# A nanobody against a strand and helix of a DUF488 protein

The surface this nanobody covers on its target, a bacterial DUF488 domain-containing protein, consists mainly of a strand at the N-terminus, a helix near the C-terminus and adjoining loops. It mixes hydrophobic side chains with charged ones of both signs.

Target sequence: MLVRIKRIYDEPEAEDGERILVDRLWPRGCRKEKAKLDAWMKDVAPSAELRRWFDHKPERWAKFKERYQAELKDNPALDGLRERAATKTVTLLYGSSNRNLNQAVVLAEFLADRC

Starting nanobody sequence: EVQLVESGGGLVQPGGSLRLSCAASGRISSINPMAWYRQAPGKGRELVAGISSSGSTKYADSVKGRFTISRDNAKNTLYLQMNSLRPEDTAVYYCVARALVFSPRRPNILELRAYWGQGTLVTVSS

The predicted pose of the binder on its target:
Amino acid sequence: MLVRIKRIYDEPEAEDGERILVDRLWPRGCRKEKAKLDAWMKDVAPSAELRRWFDHKPERWAKFKERYQAELKDNPALDGLRERAATKTVTLLYGSSNRNLNQAVVLAEFLADRC
Amino acid sequence: EVQLVESGGGLVQPGGSLRLSCAASGRISSINPMAWYRQAPGKGRELVAGISSSGSTKYADSVKGRFTISRDNAKNTLYLQMNSLRPEDTAVYYCVARALVFSPRRPNILELRAYWGQGTLVTVSS
Repeated sequence: MLVRIKRIYDEPEAEDGERILVDRLWPRGCRKEKAKLDAWMKDVAPSAELRRWFDHKPERWAKFKERYQAELKDNPALDGLRERAATKTVTLLYGSSNRNLNQAVVLAEFLADRC
Repeated sequence: EVQLVESGGGLVQPGGSLRLSCAASGRISSINPMAWYRQAPGKGRELVAGISSSGSTKYADSVKGRFTISRDNAKNTLYLQMNSLRPEDTAVYYCVARALVFSPRRPNILELRAYWGQGTLVTVSS
């Protein structure tokens, strides 16, 4: 079982498996038919308040991770994602240009902890 | 390529102690969780202890109070302190981890993969 993390703007690949968008808002300039999504799971994404507070600022990364993990701890929407990741390859897609400091990284780490 | 390398196994008398180490190497974005599994002769693999990067731990009932799992996040190293060893602790001990690693062909892609070490033998015998 493999979890991958990839920008939604990167080319879709067969190795992606299930392609799941984990942004709360639809990414700018992304056409739905070209994204080849299997699901848009906006309810696992950070709250709008947390996303706006973080604003992709590197100095806020450590606190962002703590707050997002707290939002995930009791989030029932996560059950569906766990079930998909348990049986097949899942690629978590995000829109941010920062490949290392984004919510998909935190989400993948959280899934690994609970498995 | 990411590798997990165990060390610290050996022969010890009942009641003795051993400390196992597992060093993770390679290009790793993060590594979490880490765990020890063991496999006794003729038996399946079983979880011994697990630890998250936050320090949360889990132990098999058979080892609670005798074994202590710990990790050094800066060195990506996992430890198992084994005290009051018994003959039934005889097994090959495996380091297991999940890690986010950079794809060699596509460095813009992170992949969450599971890794197993080759194991280290612990023998508890008179």

All structures and binding outcomes described here are computational predictions, not measurements. Residues are numbered sequentially along each chain, without an antibody numbering scheme. Each mutant is made from the running best, initially the starting design, and ranked against it.

## CDR3 and neighbouring loops across the strand and helix

Problem: What happens when L112D puts an acid in place of a CDR3 leucine?

Solution: The change is predicted to be damaging. Binder Leu112 makes a backbone-to-backbone hydrogen bond with target Val3, and its side chain lies against both Val3 and the target's helical Ala112. With aspartate, the nanobody cannot be placed reliably. A charge is probably costly to bury between these nonpolar residues.

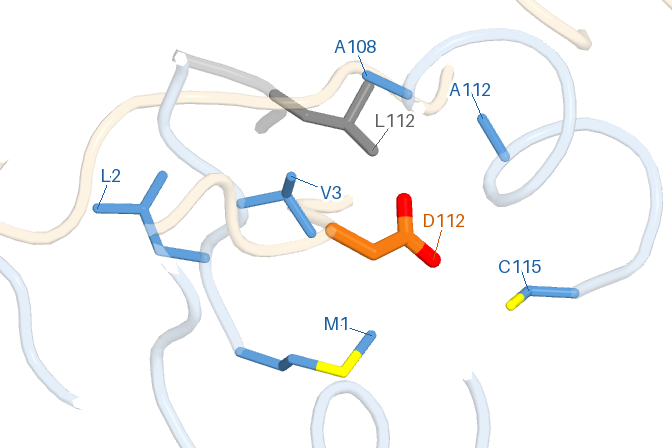
L112D is laid onto the earlier design's pose near target Val3, Ala108 and Ala112, with the old side chain gray, the new one orange and target residues blue. The close-ups each come from a single predicted structure, whose polar contacts are dashed; the description keeps to bonds found in a majority of the models.

Problem: How does S30K, a long, positive side chain in CDR1, fare?

Solution: It is predicted to be tolerated, with no gain, so serine stays. The hydrogen bond from binder Ser30 to target Glu109 disappears, and lysine finds no lasting partner. Elsewhere, binder Lys58 gains a hydrogen bond to the backbone of target Asp113, while binder Asn108 loses contact with target Arg99. These shifts may offset one another.

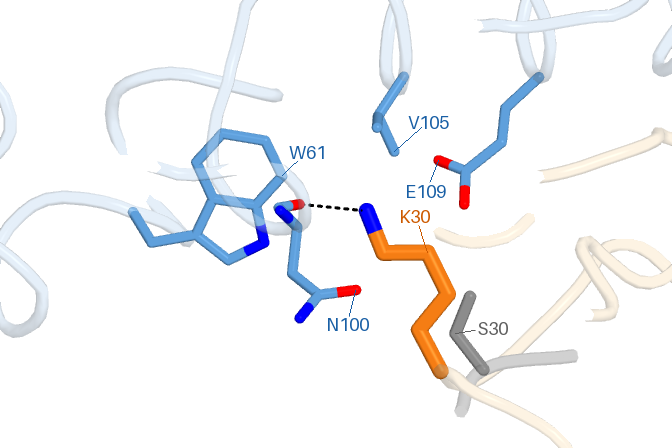
S30K is shown near target Val105 and Glu109, with the old binder laid onto the new pose.

Problem: What does a lysine do in CDR2, as S52K?

Solution: This change is predicted to be tolerated and leaves the running best as it is. Binder Ser52 only grazes target Asp113, whereas lysine rests against it. No salt bridge appears, which may explain why the opposite charge brings no benefit.

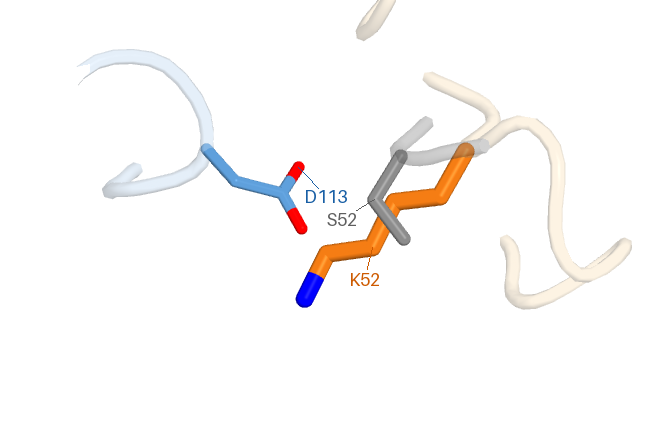
S52K is shown beside target Asp113.

Problem: R113F exchanges a CDR3 arginine for an aromatic residue. What follows?

Solution: The exchange is predicted to be damaging. Binder Arg113 makes only glancing contact with target Leu2, yet the mutant has no dependable bound arrangement. So slight a contact does not explain the result.

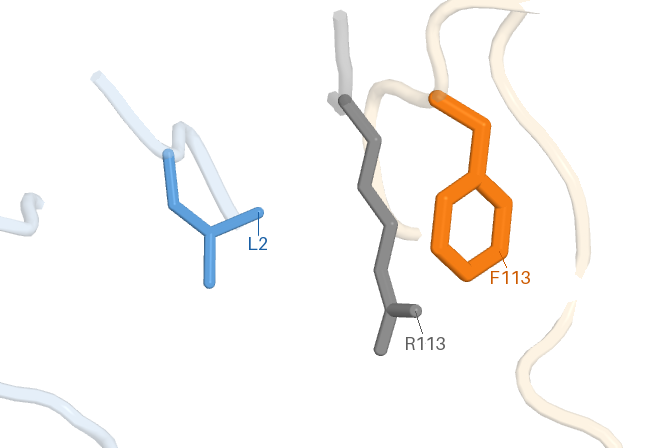
R113F is shown beside target Leu2.

Problem: L112F keeps this CDR3 position hydrophobic but enlarges it. How does it rank?

Solution: Phenylalanine is predicted to be damaging. Leucine's fit against target Val3 and Ala112 gives way to an uncertain binding mode. Since aspartate also ranks lower, the site seems to need both nonpolar character and a shape close to leucine's.

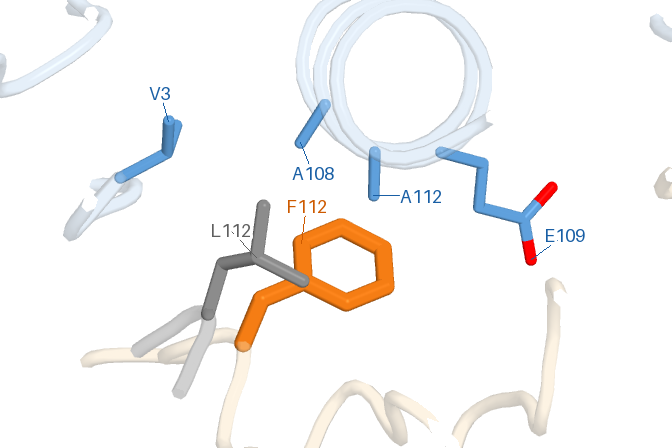
L112F is shown among target Val3, Ala108, Glu109 and Ala112.

Problem: What is the effect of P33D in CDR1?

Solution: It is predicted to be damaging. Binder Pro33 sits against target Ala112 and Asp113, and no convincing complex emerges with aspartate. The new acid may repel Asp113, and losing proline's rigid ring may loosen the loop.

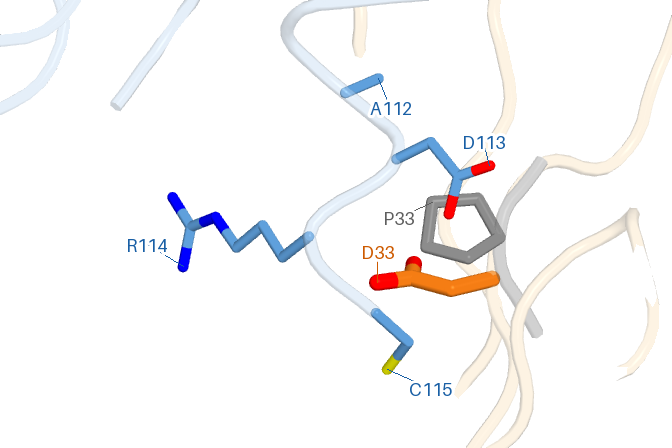
P33D is shown with target Ala112, Asp113, Arg114 and Cys115.

Problem: I109W replaces a branched CDR3 side chain with an indole ring. What results?

Solution: Tryptophan is predicted to be damaging, so the starting design remains the running best. Binder Ile109 lies against Arg4 and Lys6 of the target strand, whereas the mutant's placement is unresolved. The long hydrocarbon stems of these basic residues plausibly accommodate isoleucine but leave too little room for tryptophan.

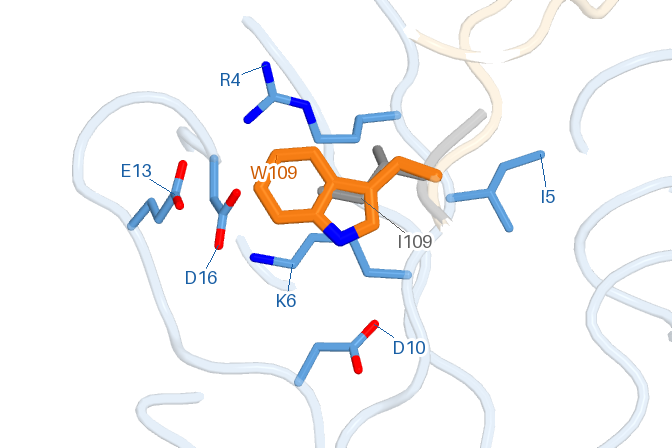
I109W is shown near target Arg4, Ile5 and Lys6.

## Polar contacts around the target's acidic residues

Problem: What happens when N32G removes a CDR1 side chain?

Solution: The change is predicted to be advantageous, and this mutant becomes the running best. Binder Asn32 hydrogen-bonds to target Asp113, which glycine hardly reaches. Losing a bond does not explain a gain. Glycine may relieve crowding or permit a backbone shape that seats the loop better.

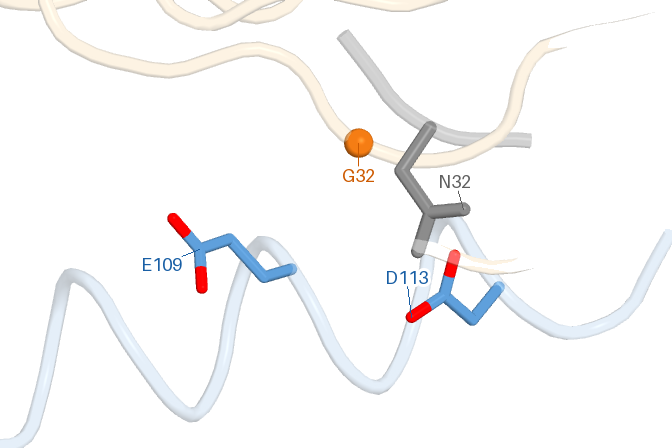
N32G is shown near target Glu109 and Asp113.

Problem: With Gly32 in place, how does R106N in CDR3 fare?

Solution: It is predicted to be advantageous, making N32G+R106N the running best. Binder Arg106 leans on target Glu13 and forms a salt bridge with it, while asparagine has no persistent target contact. The contacts leave the gain unexplained, although a salt bridge can cost more in lost hydration and mobility than it returns.

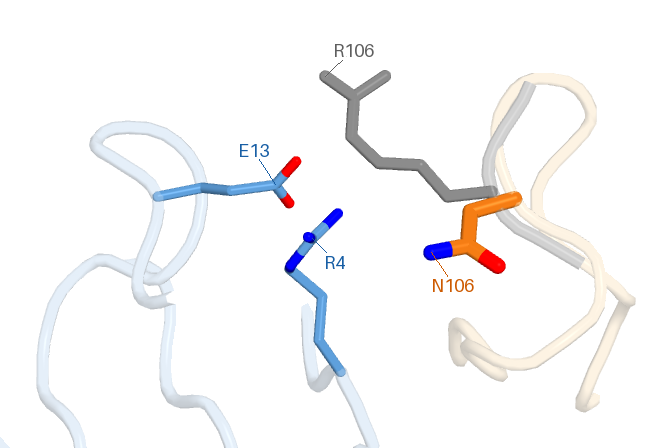
R106N is shown near target Arg4 and Glu13.

Problem: What does arginine do in CDR1, as S30R?

Solution: Arginine is predicted to be tolerated but is not carried forward. It replaces serine's hydrogen bond to target Glu109 with packing and a salt bridge, while also approaching the positive target Lys65. Attraction and repulsion may cancel. Together with S30K, this suggests that little depends on how this position meets Glu109.

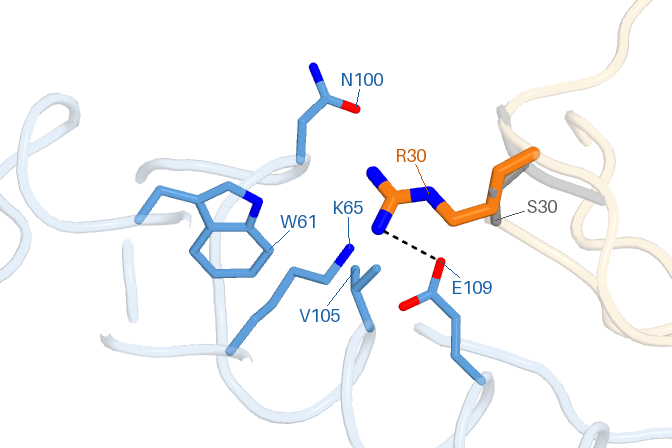
S30R is shown near target Trp61, Lys65 and Glu109.

Problem: How does S53K in CDR2 compare with the running best?

Solution: The two rank about level: lysine is predicted to be tolerated, and serine is kept. Binder Ser53 hydrogen-bonds to target Asp113, and Lys53 does so through its backbone. A bond of that kind needs no particular side chain, so the added charge probably contributes little.

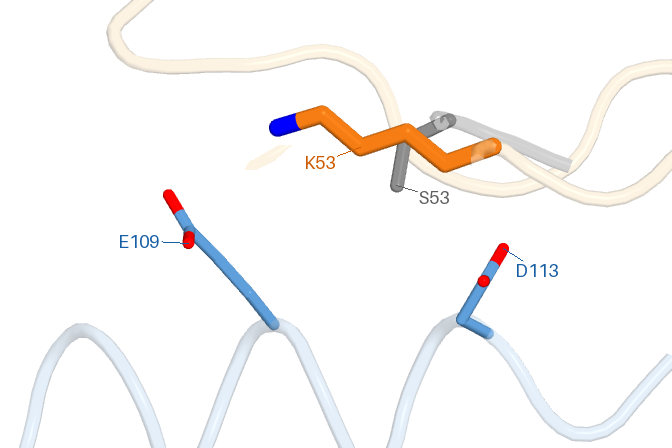
S53K is shown near target Glu109 and Asp113.

Problem: G32Y puts an aromatic ring into CDR1. What is the outcome?

Solution: Tyrosine is predicted to be damaging, and glycine stays. The faint contact between binder Gly32 and target Asp113 is lost, and the ring finds no stable partner, although binder Ser52 now settles against Asp113. Glycine outranks both asparagine and tyrosine, consistent with a need for small size or backbone freedom.

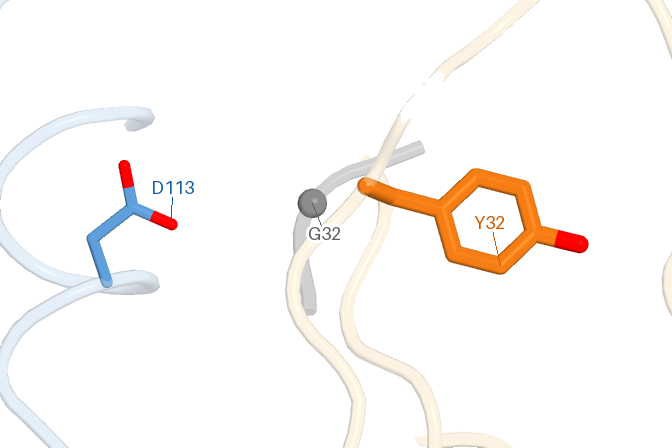
G32Y is shown beside target Asp113.

## Along the strand and around target Val105

Problem: What comes of L100Y in CDR3?

Solution: It is predicted to be tolerated, without displacing the running best. Binder Leu100 touches target Ile5 and Glu109. Tyrosine keeps Ile5, reaches target Val105 and hydrogen-bonds to the backbone of Val105 and Glu109. Binder Pro33 also gains contact with Glu109, and binder Ser53 forms hydrogen bonds to target Lys65 and Glu109. However, binder Ser30 loses its bond to Glu109, and binder Leu112 loses its packing with target Val3 and Ala112. The gains appear to be paid for by the losses.

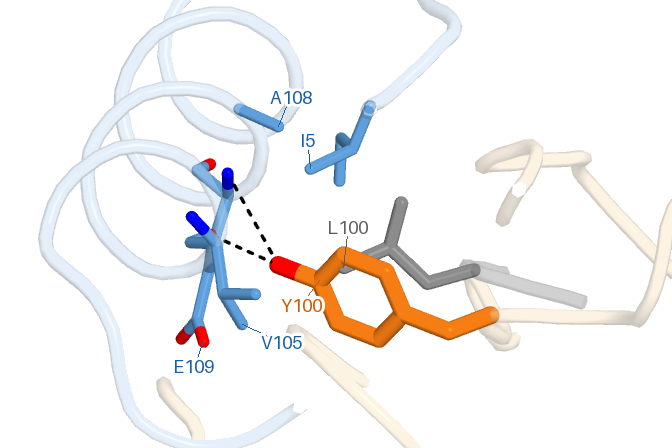
L100Y is shown among target Ile5, Val105, Ala108 and Glu109.

Problem: E111A trims a charged CDR3 side chain to a methyl group. How does it fare?

Solution: The change is predicted to be damaging, so glutamate remains. Binder Glu111 lies against target Arg4 and forms a salt bridge with it, while alanine merely brushes target Val3 and Arg4. This charge pair seems worth keeping, perhaps because backbone hydrogen bonds on either side already hold it in position.

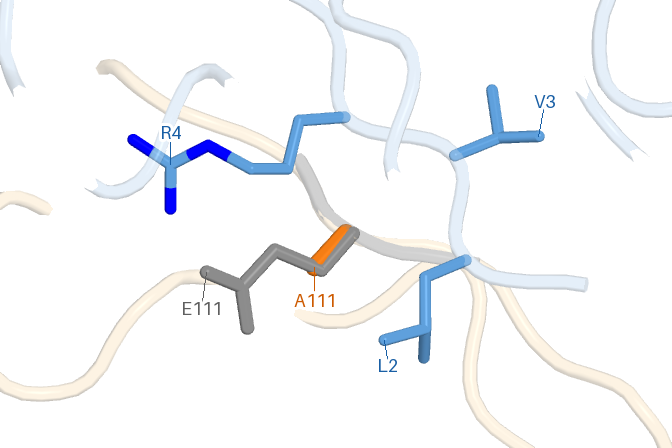
E111A is shown beside target Leu2, Val3 and Arg4.

Problem: What is the effect of a phenyl ring in CDR1, through S29F?

Solution: The ring is predicted to be advantageous and joins the running best. Binder Ser29 has no regular contact with the target, whereas phenylalanine rests on the target's loop residue Asn100 and helical Val105. Covering this additional, partly hydrophobic surface is the likely source of the gain.

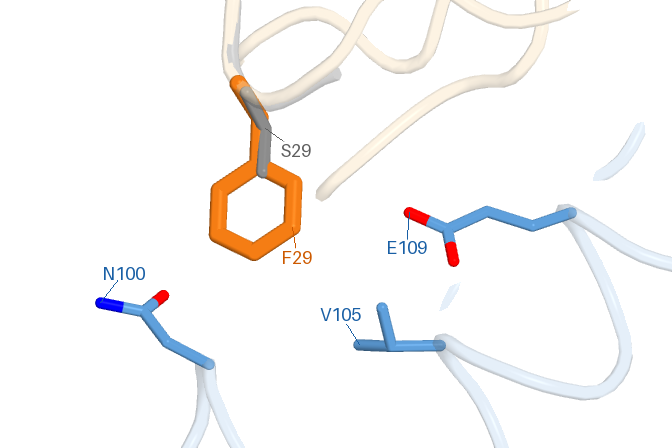
S29F is shown with target Asn100, Val105 and Glu109.

Problem: L110M swaps a branched CDR3 side chain for an unbranched one. What happens?

Solution: Methionine is predicted to be tolerated, and the running best is unchanged. Both residues pair their backbone with target Ile5 and pack against it. Methionine also reaches target Asn100, to no evident benefit, which suggests that the shared Ile5 contacts matter more.

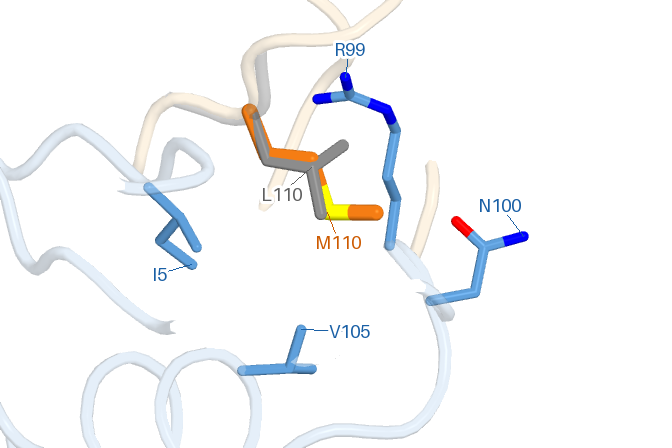
L110M is shown near target Ile5, Arg99, Asn100 and Val105.

## The whole interface

The best design overall is N32G+R106N+S29F. It ranks far above the start in the predictions, and its interface is modelled with confidence.

Final nanobody sequence: EVQLVESGGGLVQPGGSLRLSCAASGRIFSIGPMAWYRQAPGKGRELVAGISSSGSTKYADSVKGRFTISRDNAKNTLYLQMNSLRPEDTAVYYCVARALVFSPRNPNILELRAYWGQGTLVTVSS

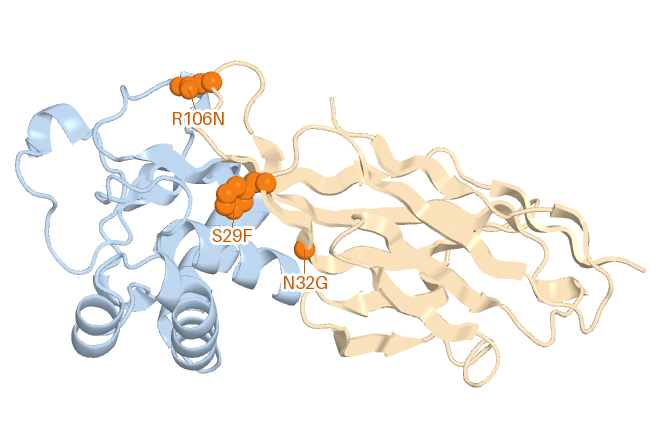
The final complex is shown with the target pale blue, the binder pale orange and the side chains changed by N32G+R106N+S29F as orange spheres.

The predictions favor a CDR3 that runs along the target's N-terminal strand, with binder Leu110 and Leu112 pairing their backbones with target Ile5 and Val3, respectively. The preferred binder side chains are isoleucine at 109, leucine or methionine at 110, glutamate at 111 to meet target Arg4, and leucine at 112. Binder position 100 spans strand and helix with either leucine or tyrosine.

Against the helix, they favor a CDR1 with phenylalanine at 29, glycine at 32 and proline at 33. Positive charges at binder positions 30, 52 and 53 bring no predicted gain despite the acids nearby, and at binder position 106 neutral asparagine is preferred to arginine.

The changes to avoid in the binder, on these predictions, are aspartate at 33 or 112, bulky aromatics at 32, 109, 112 or 113, and loss of the acid at 111.